Client: The target is a phosphoesterase from Gemmatimonadota.

Target sequence: MTQSTTIIGLISDTHGLVRPEVFQALQGVSQIFHAGDVGPADVLTELATIAPVRAVWGNTDAPGRHDLVERIEEVIDGVRIVVTHGHEVGSTTPPRLVSAYPTAQVIVYGHTHRQLITKAARRIVINPGAAGPRRFDLQPSVAKLYIRNGQADVELIPLLVEEPTEEPTEE

Starting minibinder: NDDIDPDSPEGKIIKAELNRLVVMMFLMAEEYLRRKGDKKGYKEMKKLKKEFLKYIKKLSIKEKKEYLKKIEAILDAQ

Predicted structure:
Amino acid sequence: MTQSTTIIGLISDTHGLVRPEVFQALQGVSQIFHAGDVGPADVLTELATIAPVRAVWGNTDAPGRHDLVERIEEVIDGVRIVVTHGHEVGSTTPPRLVSAYPTAQVIVYGHTHRQLITKAARRIVINPGAAGPRRFDLQPSVAKLYIRNGQADVELIPLLVEEPTEEPTEE
Amino acid sequence: NDDIDPDSPEGKIIKAELNRLVVMMFLMAEEYLRRKGDKKGYKEMKKLKKEFLKYIKKLSIKEKKEYLKKIEAILDAQ
Repeated sequence: MTQSTTIIGLISDTHGLVRPEVFQALQGVSQIFHAGDVGPADVLTELATIAPVRAVWGNTDAPGRHDLVERIEEVIDGVRIVVTHGHEVGSTTPPRLVSAYPTAQVIVYGHTHRQLITKAARRIVINPGAAGPRRFDLQPSVAKLYIRNGQADVELIPLLVEEPTEEPTEE
Repeated sequence: NDDIDPDSPEGKIIKAELNRLVVMMFLMAEEYLRRKGDKKGYKEMKKLKKEFLKYIKKLSIKEKKEYLKKIEAILDAQ
């Protein structure tokens, strides 16, 4: 039996834009989870040329879309994963997300557009950042989730974009 | 050899690779136009992408393979 790592692409807050850099950044993933605020369905069609896509709806997505679900709940190789946009917990913070999803080992969220990895007590709360149009001077990004033998880890992957005439990005 | 069975492993690979490369190429062009601030060109390129994807969907596997070779040659010339 081969024990291989499952690699899942994490993307959020595309708002209708799929950057070409996403193709290299998510190369090798077995599927993609989209954490909401997708924009037009074309986003999902384009991402699907990389790997199968599942997406949750965000607060800016039109009601009644059949291509989006409220939440993704999965167990992959012994790791319990929740994907949610995060607007449902009020002020979207890791403590509120942990409180809302207490049995999840990995919580993937979006909404805030801010990259974040919080690791505590064998739990990971991750926001892959926004992959869509640049907002709040934040670097666009995606992430990968690695799963092997009941263990999970995450990697943030910046999407390298030029800012032709603006000041350097705030740190 | 006439044409490749679209449901064969080779046919499925050709379909998937062509779709992926076509989408990637159009997204590169769209990003260039978006970065230039060419809003009209950006919208027109997105329309052309949708039309071209519909067009290539109807092609035989042989025709898809020819397009794939052309795209690969363009990318290799970079």

Consultant: All structures and binding effects here are predictions from modelled interfaces, not measurements.

Client: The first step changes binder Leu27 to Phe and Glu31 to Pro, both in helix 1. Leu27 rests against the target's Val18, Pro20 and Phe23, while Glu31 touches Pro20 and forms a salt bridge with target Arg19. How does the pair change affinity?

Consultant: It probably lowers it sharply. No reliable bound arrangement emerges. Proline may disrupt the helix and phenylalanine may crowd the site, but their effects cannot be separated.

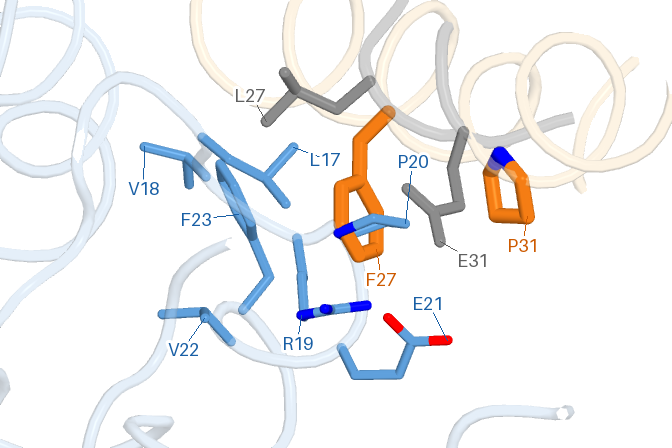
Leu27 to Phe and Glu31 to Pro are overlaid on the starting pose near target Val18, Arg19, Pro20 and Phe23, with old side chains gray, new ones orange and target residues blue. In every panel, a dashed line is a polar contact in that particular model; some don't hold up in repeat predictions, and the text doesn't count them.

Client: Binder Tyr42, in helix 2, only grazes target Leu17. Would Tyr42 to Ile make the binder better?

Consultant: Probably not; it looks far worse, with no dependable docking. So slight a contact hardly explains that. The ring may instead help the binder's helices pack together.

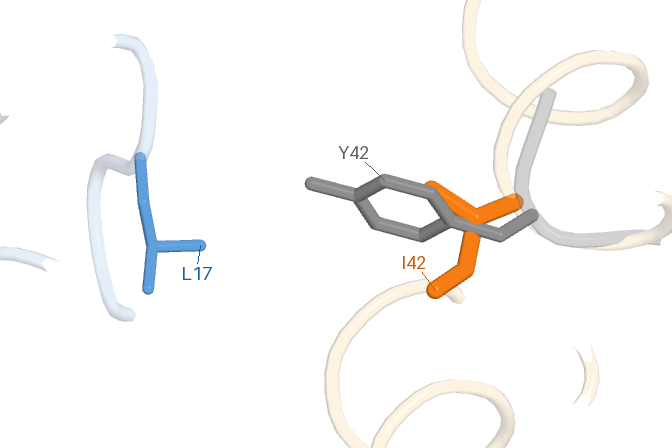
Tyr42 to Ile is overlaid on the starting pose beside target Leu17.

Client: Binder Val22, in helix 1, has no lasting contact with the target. Briefly, what does Val22 to Ala do for binding?

Consultant: It is predicted to improve it, and this design becomes the baseline. Alanine makes no lasting contact either, so the contacts offer no explanation. It suits helices better than valine and may steady the one carrying most of the interface.

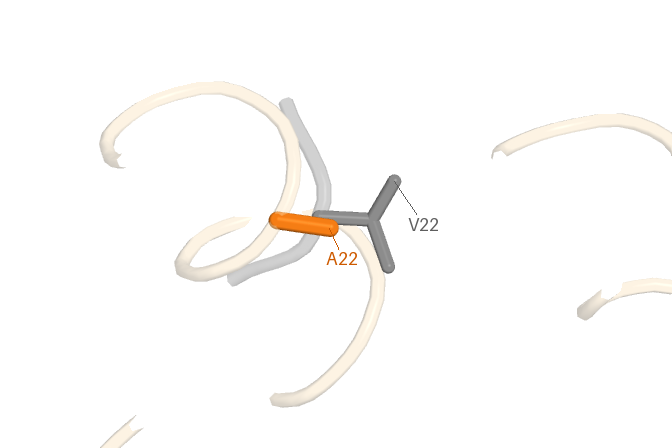
Val22 to Ala is shown with no target residue close enough to draw.

Client: In this baseline, binder Arg35 pairs with target Glu21 and touches Val161, but sits near the target's positive Arg19. Tell me whether Arg35 to Asn leaves binding better or worse.

Consultant: Much worse, by prediction. The binder's placement becomes uncertain, perhaps because short, neutral asparagine cannot replace the salt bridge.

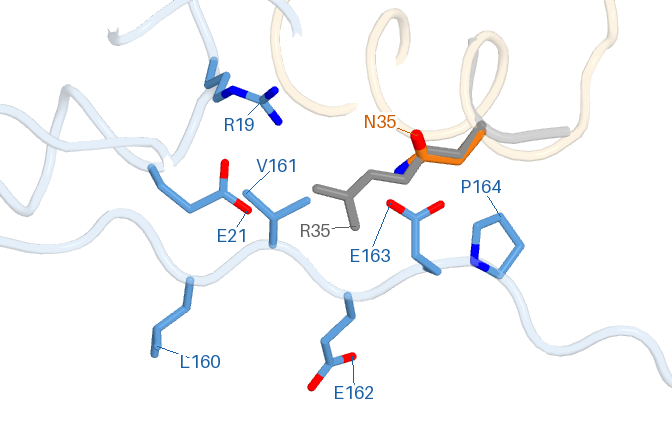
Arg35 to Asn is overlaid on the baseline pose near target Arg19, Glu21 and Val161.

Client: How do Leu27 to Ile and Arg34 to Leu change affinity? Leu27 covers target Val18, Pro20 and Phe23; Arg34 touches target Leu17, close to Arg19.

Consultant: They probably lower it greatly. Ile27 keeps leucine's partners and adds target Glu46, but Leu34 holds no contact. The binder also shifts, bringing its Glu31 near the target's Glu21. That repulsion may contribute, though neither substitution can be blamed alone.

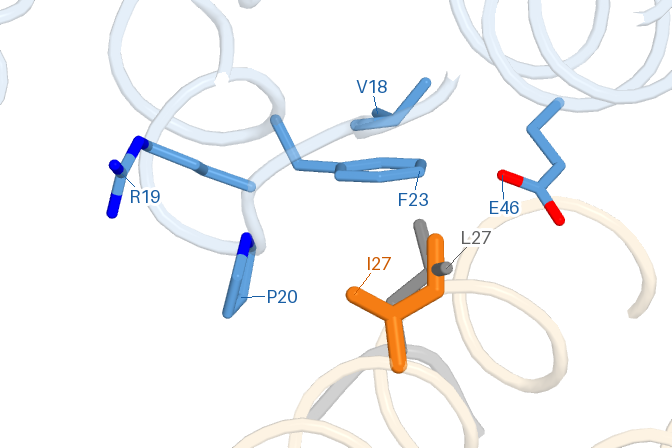
Leu27 to Ile is shown with target Val18, Pro20, Phe23 and Glu46.

Client: Would Leu27 to Val alone, on that same nonpolar patch, make the binder better?

Consultant: Probably not; it looks much worse. Valine still meets target Pro20 and Phe23 but misses Val18, and binder Arg20 loses touch with Phe23. Valine seems too short to span the patch.

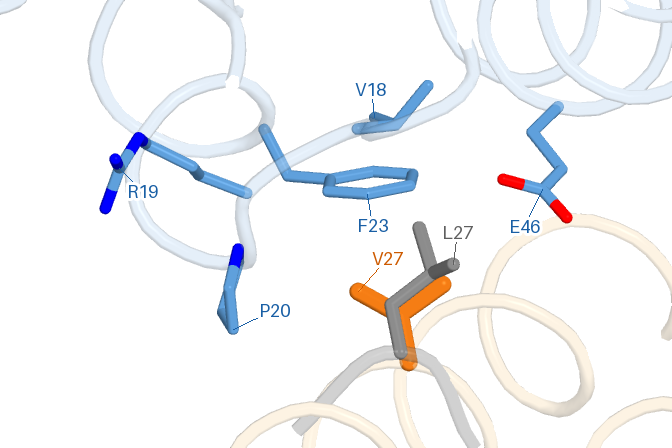
Leu27 to Val is shown with target Val18, Pro20 and Phe23.

Client: What about Leu27 to Lys, again on that patch, with Lys36 to Leu, at a position making no regular target contact?

Consultant: The pair is expected to impair binding severely. Lys27 retains leucine's contacts, hydrogen bonds to the backbone of target Val18 and forms a salt bridge with target Glu46. Leu36 stays uninvolved. Binder Met24 gains target Gln24, but binder Arg20 loses Phe23, and binder Glu30 ends up near the like-charged Glu46. Partly burying lysine's charge may cost more than its new bonds repay.

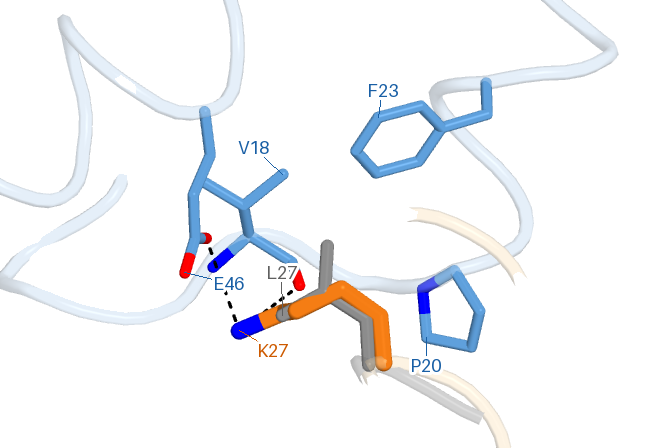
Leu27 to Lys is shown with target Val18, Pro20, Phe23 and Glu46.

Client: Binder Met24 leans on target Phe23, and binder Arg34 on target Leu17, near Arg19. Do Met24 to Ile and Arg34 to Lys leave binding better or worse than the baseline?

Consultant: Far worse in the prediction, with no clear binding mode. Lysine preserves the charge, so branched isoleucine fitting poorly against Phe23 is a plausible cause, though not an isolated one.

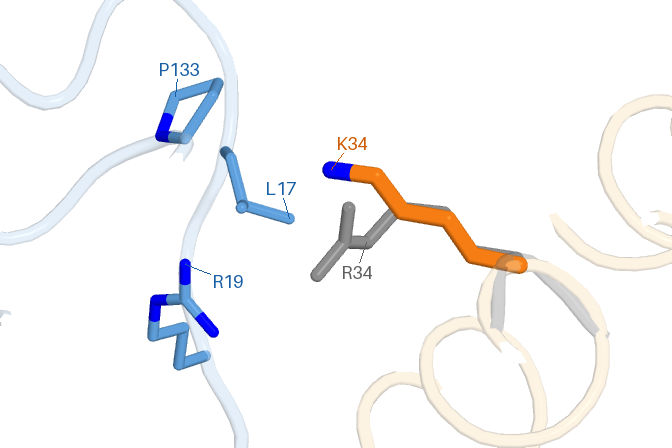
Arg34 to Lys is overlaid on the baseline pose near target Leu17, Arg19 and Pro133.

Client: How does Leu27 to Ala, facing target Val18, Pro20 and Phe23, change affinity?

Consultant: It probably lowers it steeply, and the complex is no longer well defined. A lone methyl group likely leaves bare the nonpolar surface that leucine covers.

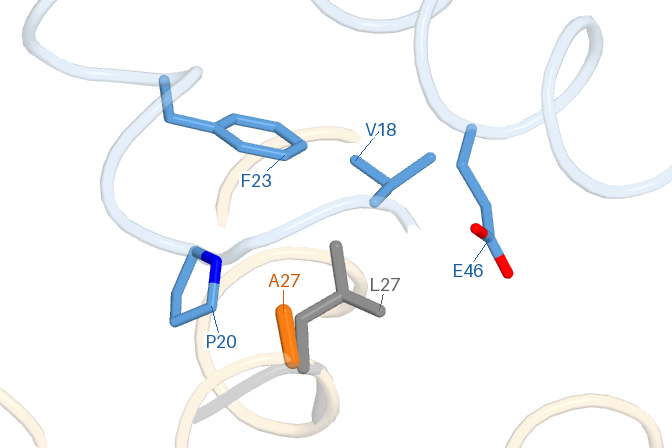
Leu27 to Ala is overlaid on the baseline pose near target Val18, Pro20 and Phe23.

Client: Binder Arg20 lies against target Phe23 and Thr49, while binder Glu31 pairs with target Arg19 and touches Pro20. Would Arg20 to Phe with Glu31 to Arg make the binder better?

Consultant: Probably, yes, and both join Ala22 in the baseline. Phe20 nestles against target Phe23, Gln27 and Ile50. Arg31 keeps Pro20 and forms a salt bridge with target Glu21.

The binder shifts too: its Asn19 meets target Thr49, and its Leu53 meets target Asp42 and Thr45. Its Arg34 leaves target Leu17 and the like charge of Arg19. Broader nonpolar packing and better charge matching may both help, but neither substitution can take the credit alone.

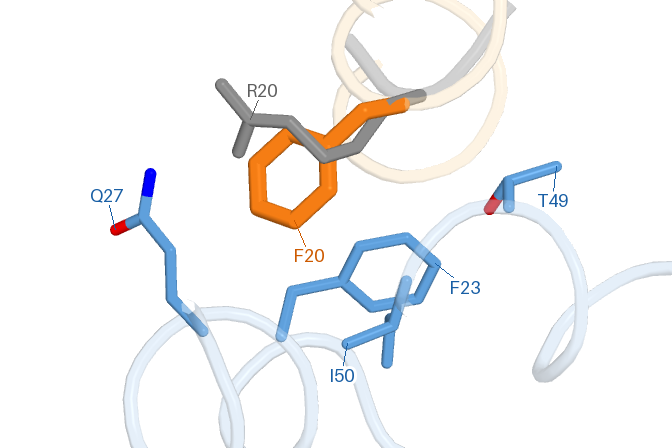
Arg20 to Phe is shown with target Phe23, Gln27, Thr49 and Ile50.

Client: With those contacts in place, what do Phe20 to Glu and Arg31 to Tyr do for binding?

Consultant: They are predicted to impair it badly, leaving no trustworthy pose. Glutamate would put a charge beside target Phe23 and Ile50, and tyrosine cannot form the salt bridge to Glu21. Either could matter.

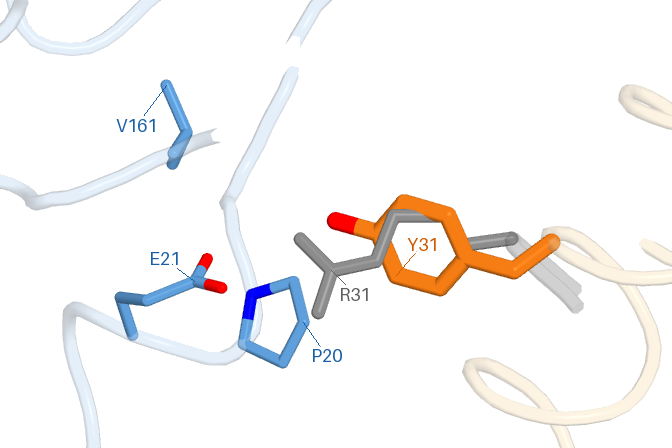
Arg31 to Tyr is overlaid on the baseline pose near target Pro20, Glu21 and Val161.

Client: Binder Met25, in helix 1, has no consistent partner on the target. Tell me whether Met25 to Glu leaves binding better or worse.

Consultant: Much worse as modelled, and the docking becomes unreliable. Target contacts do not account for this. Methionine may support the binder's own core, where a charge would be costly.

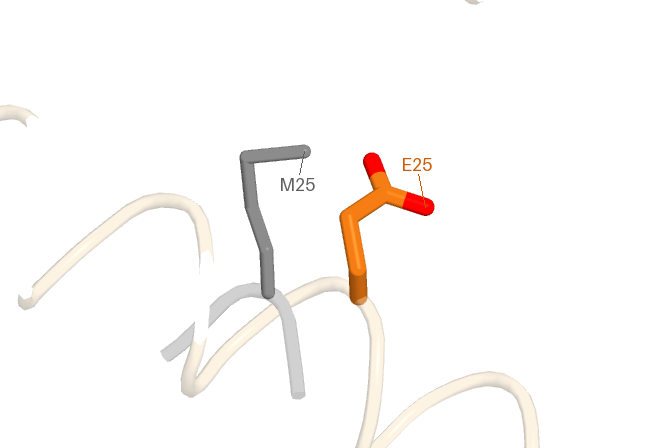
Met25 to Glu is overlaid on the baseline pose, with no target residue near enough to draw.

Client: How does Met24 to Gln change affinity, given that the methionine rests on target Phe23?

Consultant: It probably lowers it a great deal; no convincing complex forms. Glutamine is similar in length but polar, which suggests that the aromatic ring needs a nonpolar partner here.

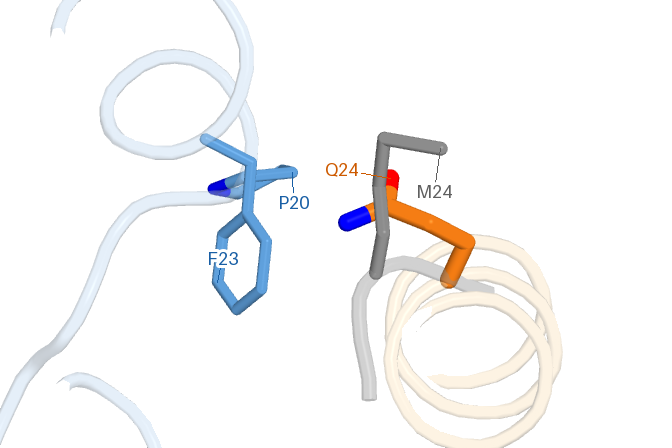
Met24 to Gln is overlaid on the baseline pose near target Pro20 and Phe23.

Client: Would Leu27 to Phe with Met28 to Ser make the binder better? Both original residues touch target Pro20, and Leu27 also reaches Val18 and Phe23.

Consultant: Probably not; it looks far worse, with no settled placement. The ring may fit poorly in leucine's space, while small, polar serine would give up packing against Pro20.

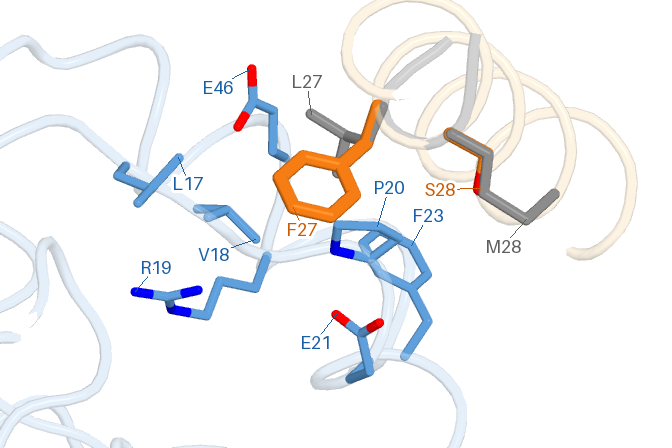
Leu27 to Phe and Met28 to Ser are overlaid on the baseline pose near target Val18, Pro20 and Phe23.

Client: Binder Asn19 touches target Thr49, and binder Leu27 still covers its patch. Briefly, how do Asn19 to Ser and Leu27 to Arg affect binding?

Consultant: They are expected to weaken it greatly, and the pose is left in doubt. As with lysine, a charge at position 27 probably suits the patch poorly, though the serine may also contribute.

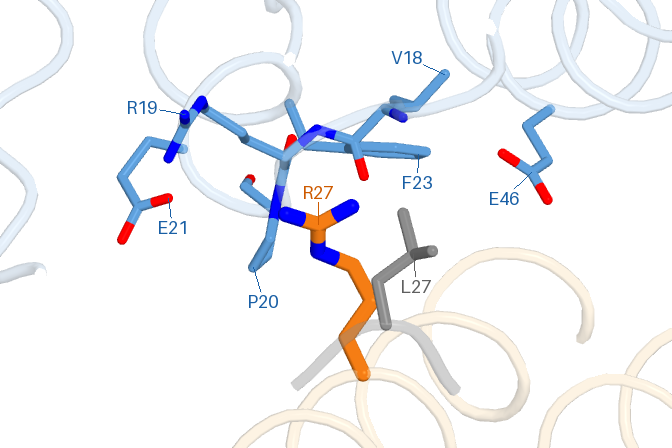
Leu27 to Arg is overlaid on the baseline pose near target Val18, Pro20, Phe23 and Glu46.

Client: Binder Val23 sits against target Phe23, Glu46 and Thr49, and binder Met24 shares that Phe23. Do Val23 to Ile and Met24 to Arg leave binding better or worse?

Consultant: Far worse, by prediction, with no credible bound position. Extra bulk at 23 may crowd the contact, and arginine would bring a charge where polar glutamine already fares poorly.

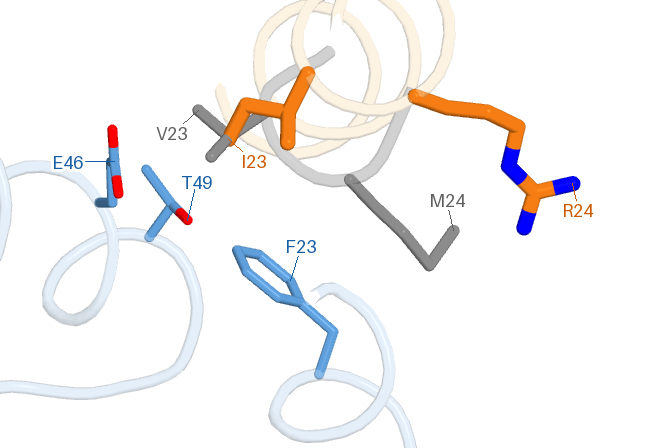
Val23 to Ile and Met24 to Arg are overlaid on the baseline pose near target Phe23, Glu46 and Thr49.

Client: How do Val23 to Thr and Arg31 to Asp change affinity? Val23 has those same neighbours, and Arg31 touches target Pro20 and pairs with Glu21.

Consultant: They probably lower it sharply, and the interface cannot be placed reliably. Threonine swaps a methyl for a hydroxyl near target Phe23, while aspartate gives up the salt bridge and may repel Glu21.

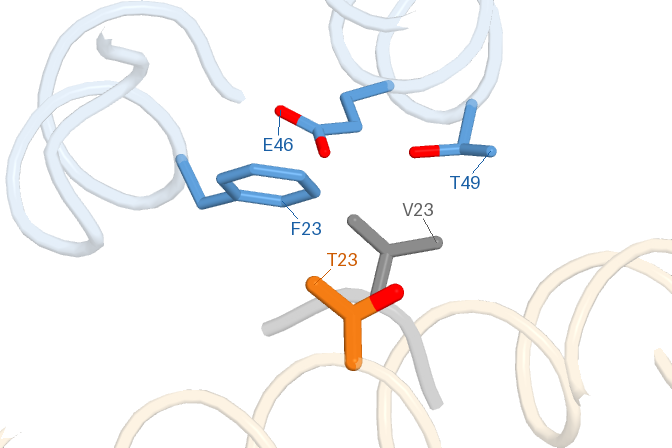
Val23 to Thr is overlaid on the baseline pose near target Phe23, Glu46 and Thr49.

Client: Which design comes out best overall?

Consultant: The one carrying Arg20 to Phe, Val22 to Ala and Glu31 to Arg. It is predicted to bind far better than the start, and its interface is modelled with confidence.

Its sequence: NDDIDPDSPEGKIIKAELNFLAVMMFLMAERYLRRKGDKKGYKEMKKLKKEFLKYIKKLSIKEKKEYLKKIEAILDAQ

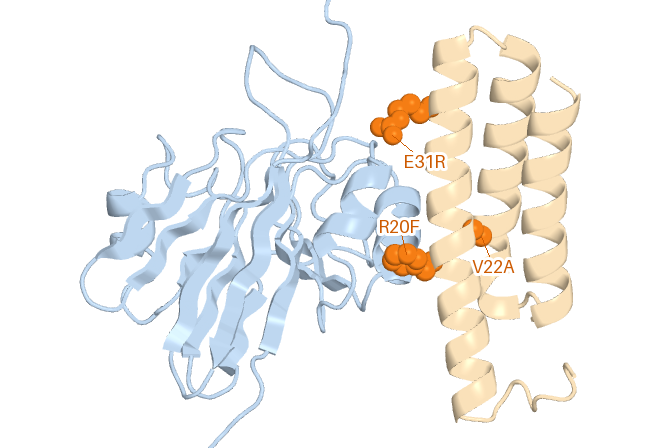
The final complex is shown with the target pale blue, the binder pale orange and the side chains that differ from the start as orange spheres.

Client: What does this target want from a binder?

Consultant: The predictions favor a nonpolar helix face over the target's Val18, Pro20, Phe23 and Ile50. On the binder, that means an aromatic ring at 20, compact valine at 23, flexible methionines at 24 and 28, and leucine at 27. The evidence is firmest for Met24 and Leu27, where single substitutions isolate the effect.

Around that core, they favor positive side chains facing the target's acids: binder Arg31 with Glu21 and, from helix 2, Lys49 with Glu46 and Lys50 with Asp42. Binder Asn19 and Leu53 add packing along the target helix bearing Thr45 and Thr49. The roles of those lysines and Leu53 rest on modelled contacts alone.

Away from the main interface, they favor the binder's Ala22, Met25 and Tyr42, possibly for the sake of its fold. They argue against shrinking Leu27, putting polar or charged groups on the nonpolar face, or trading Arg35 for asparagine. From paired substitutions only, they also discourage extra bulk at 23 or 27 and proline within helix 1.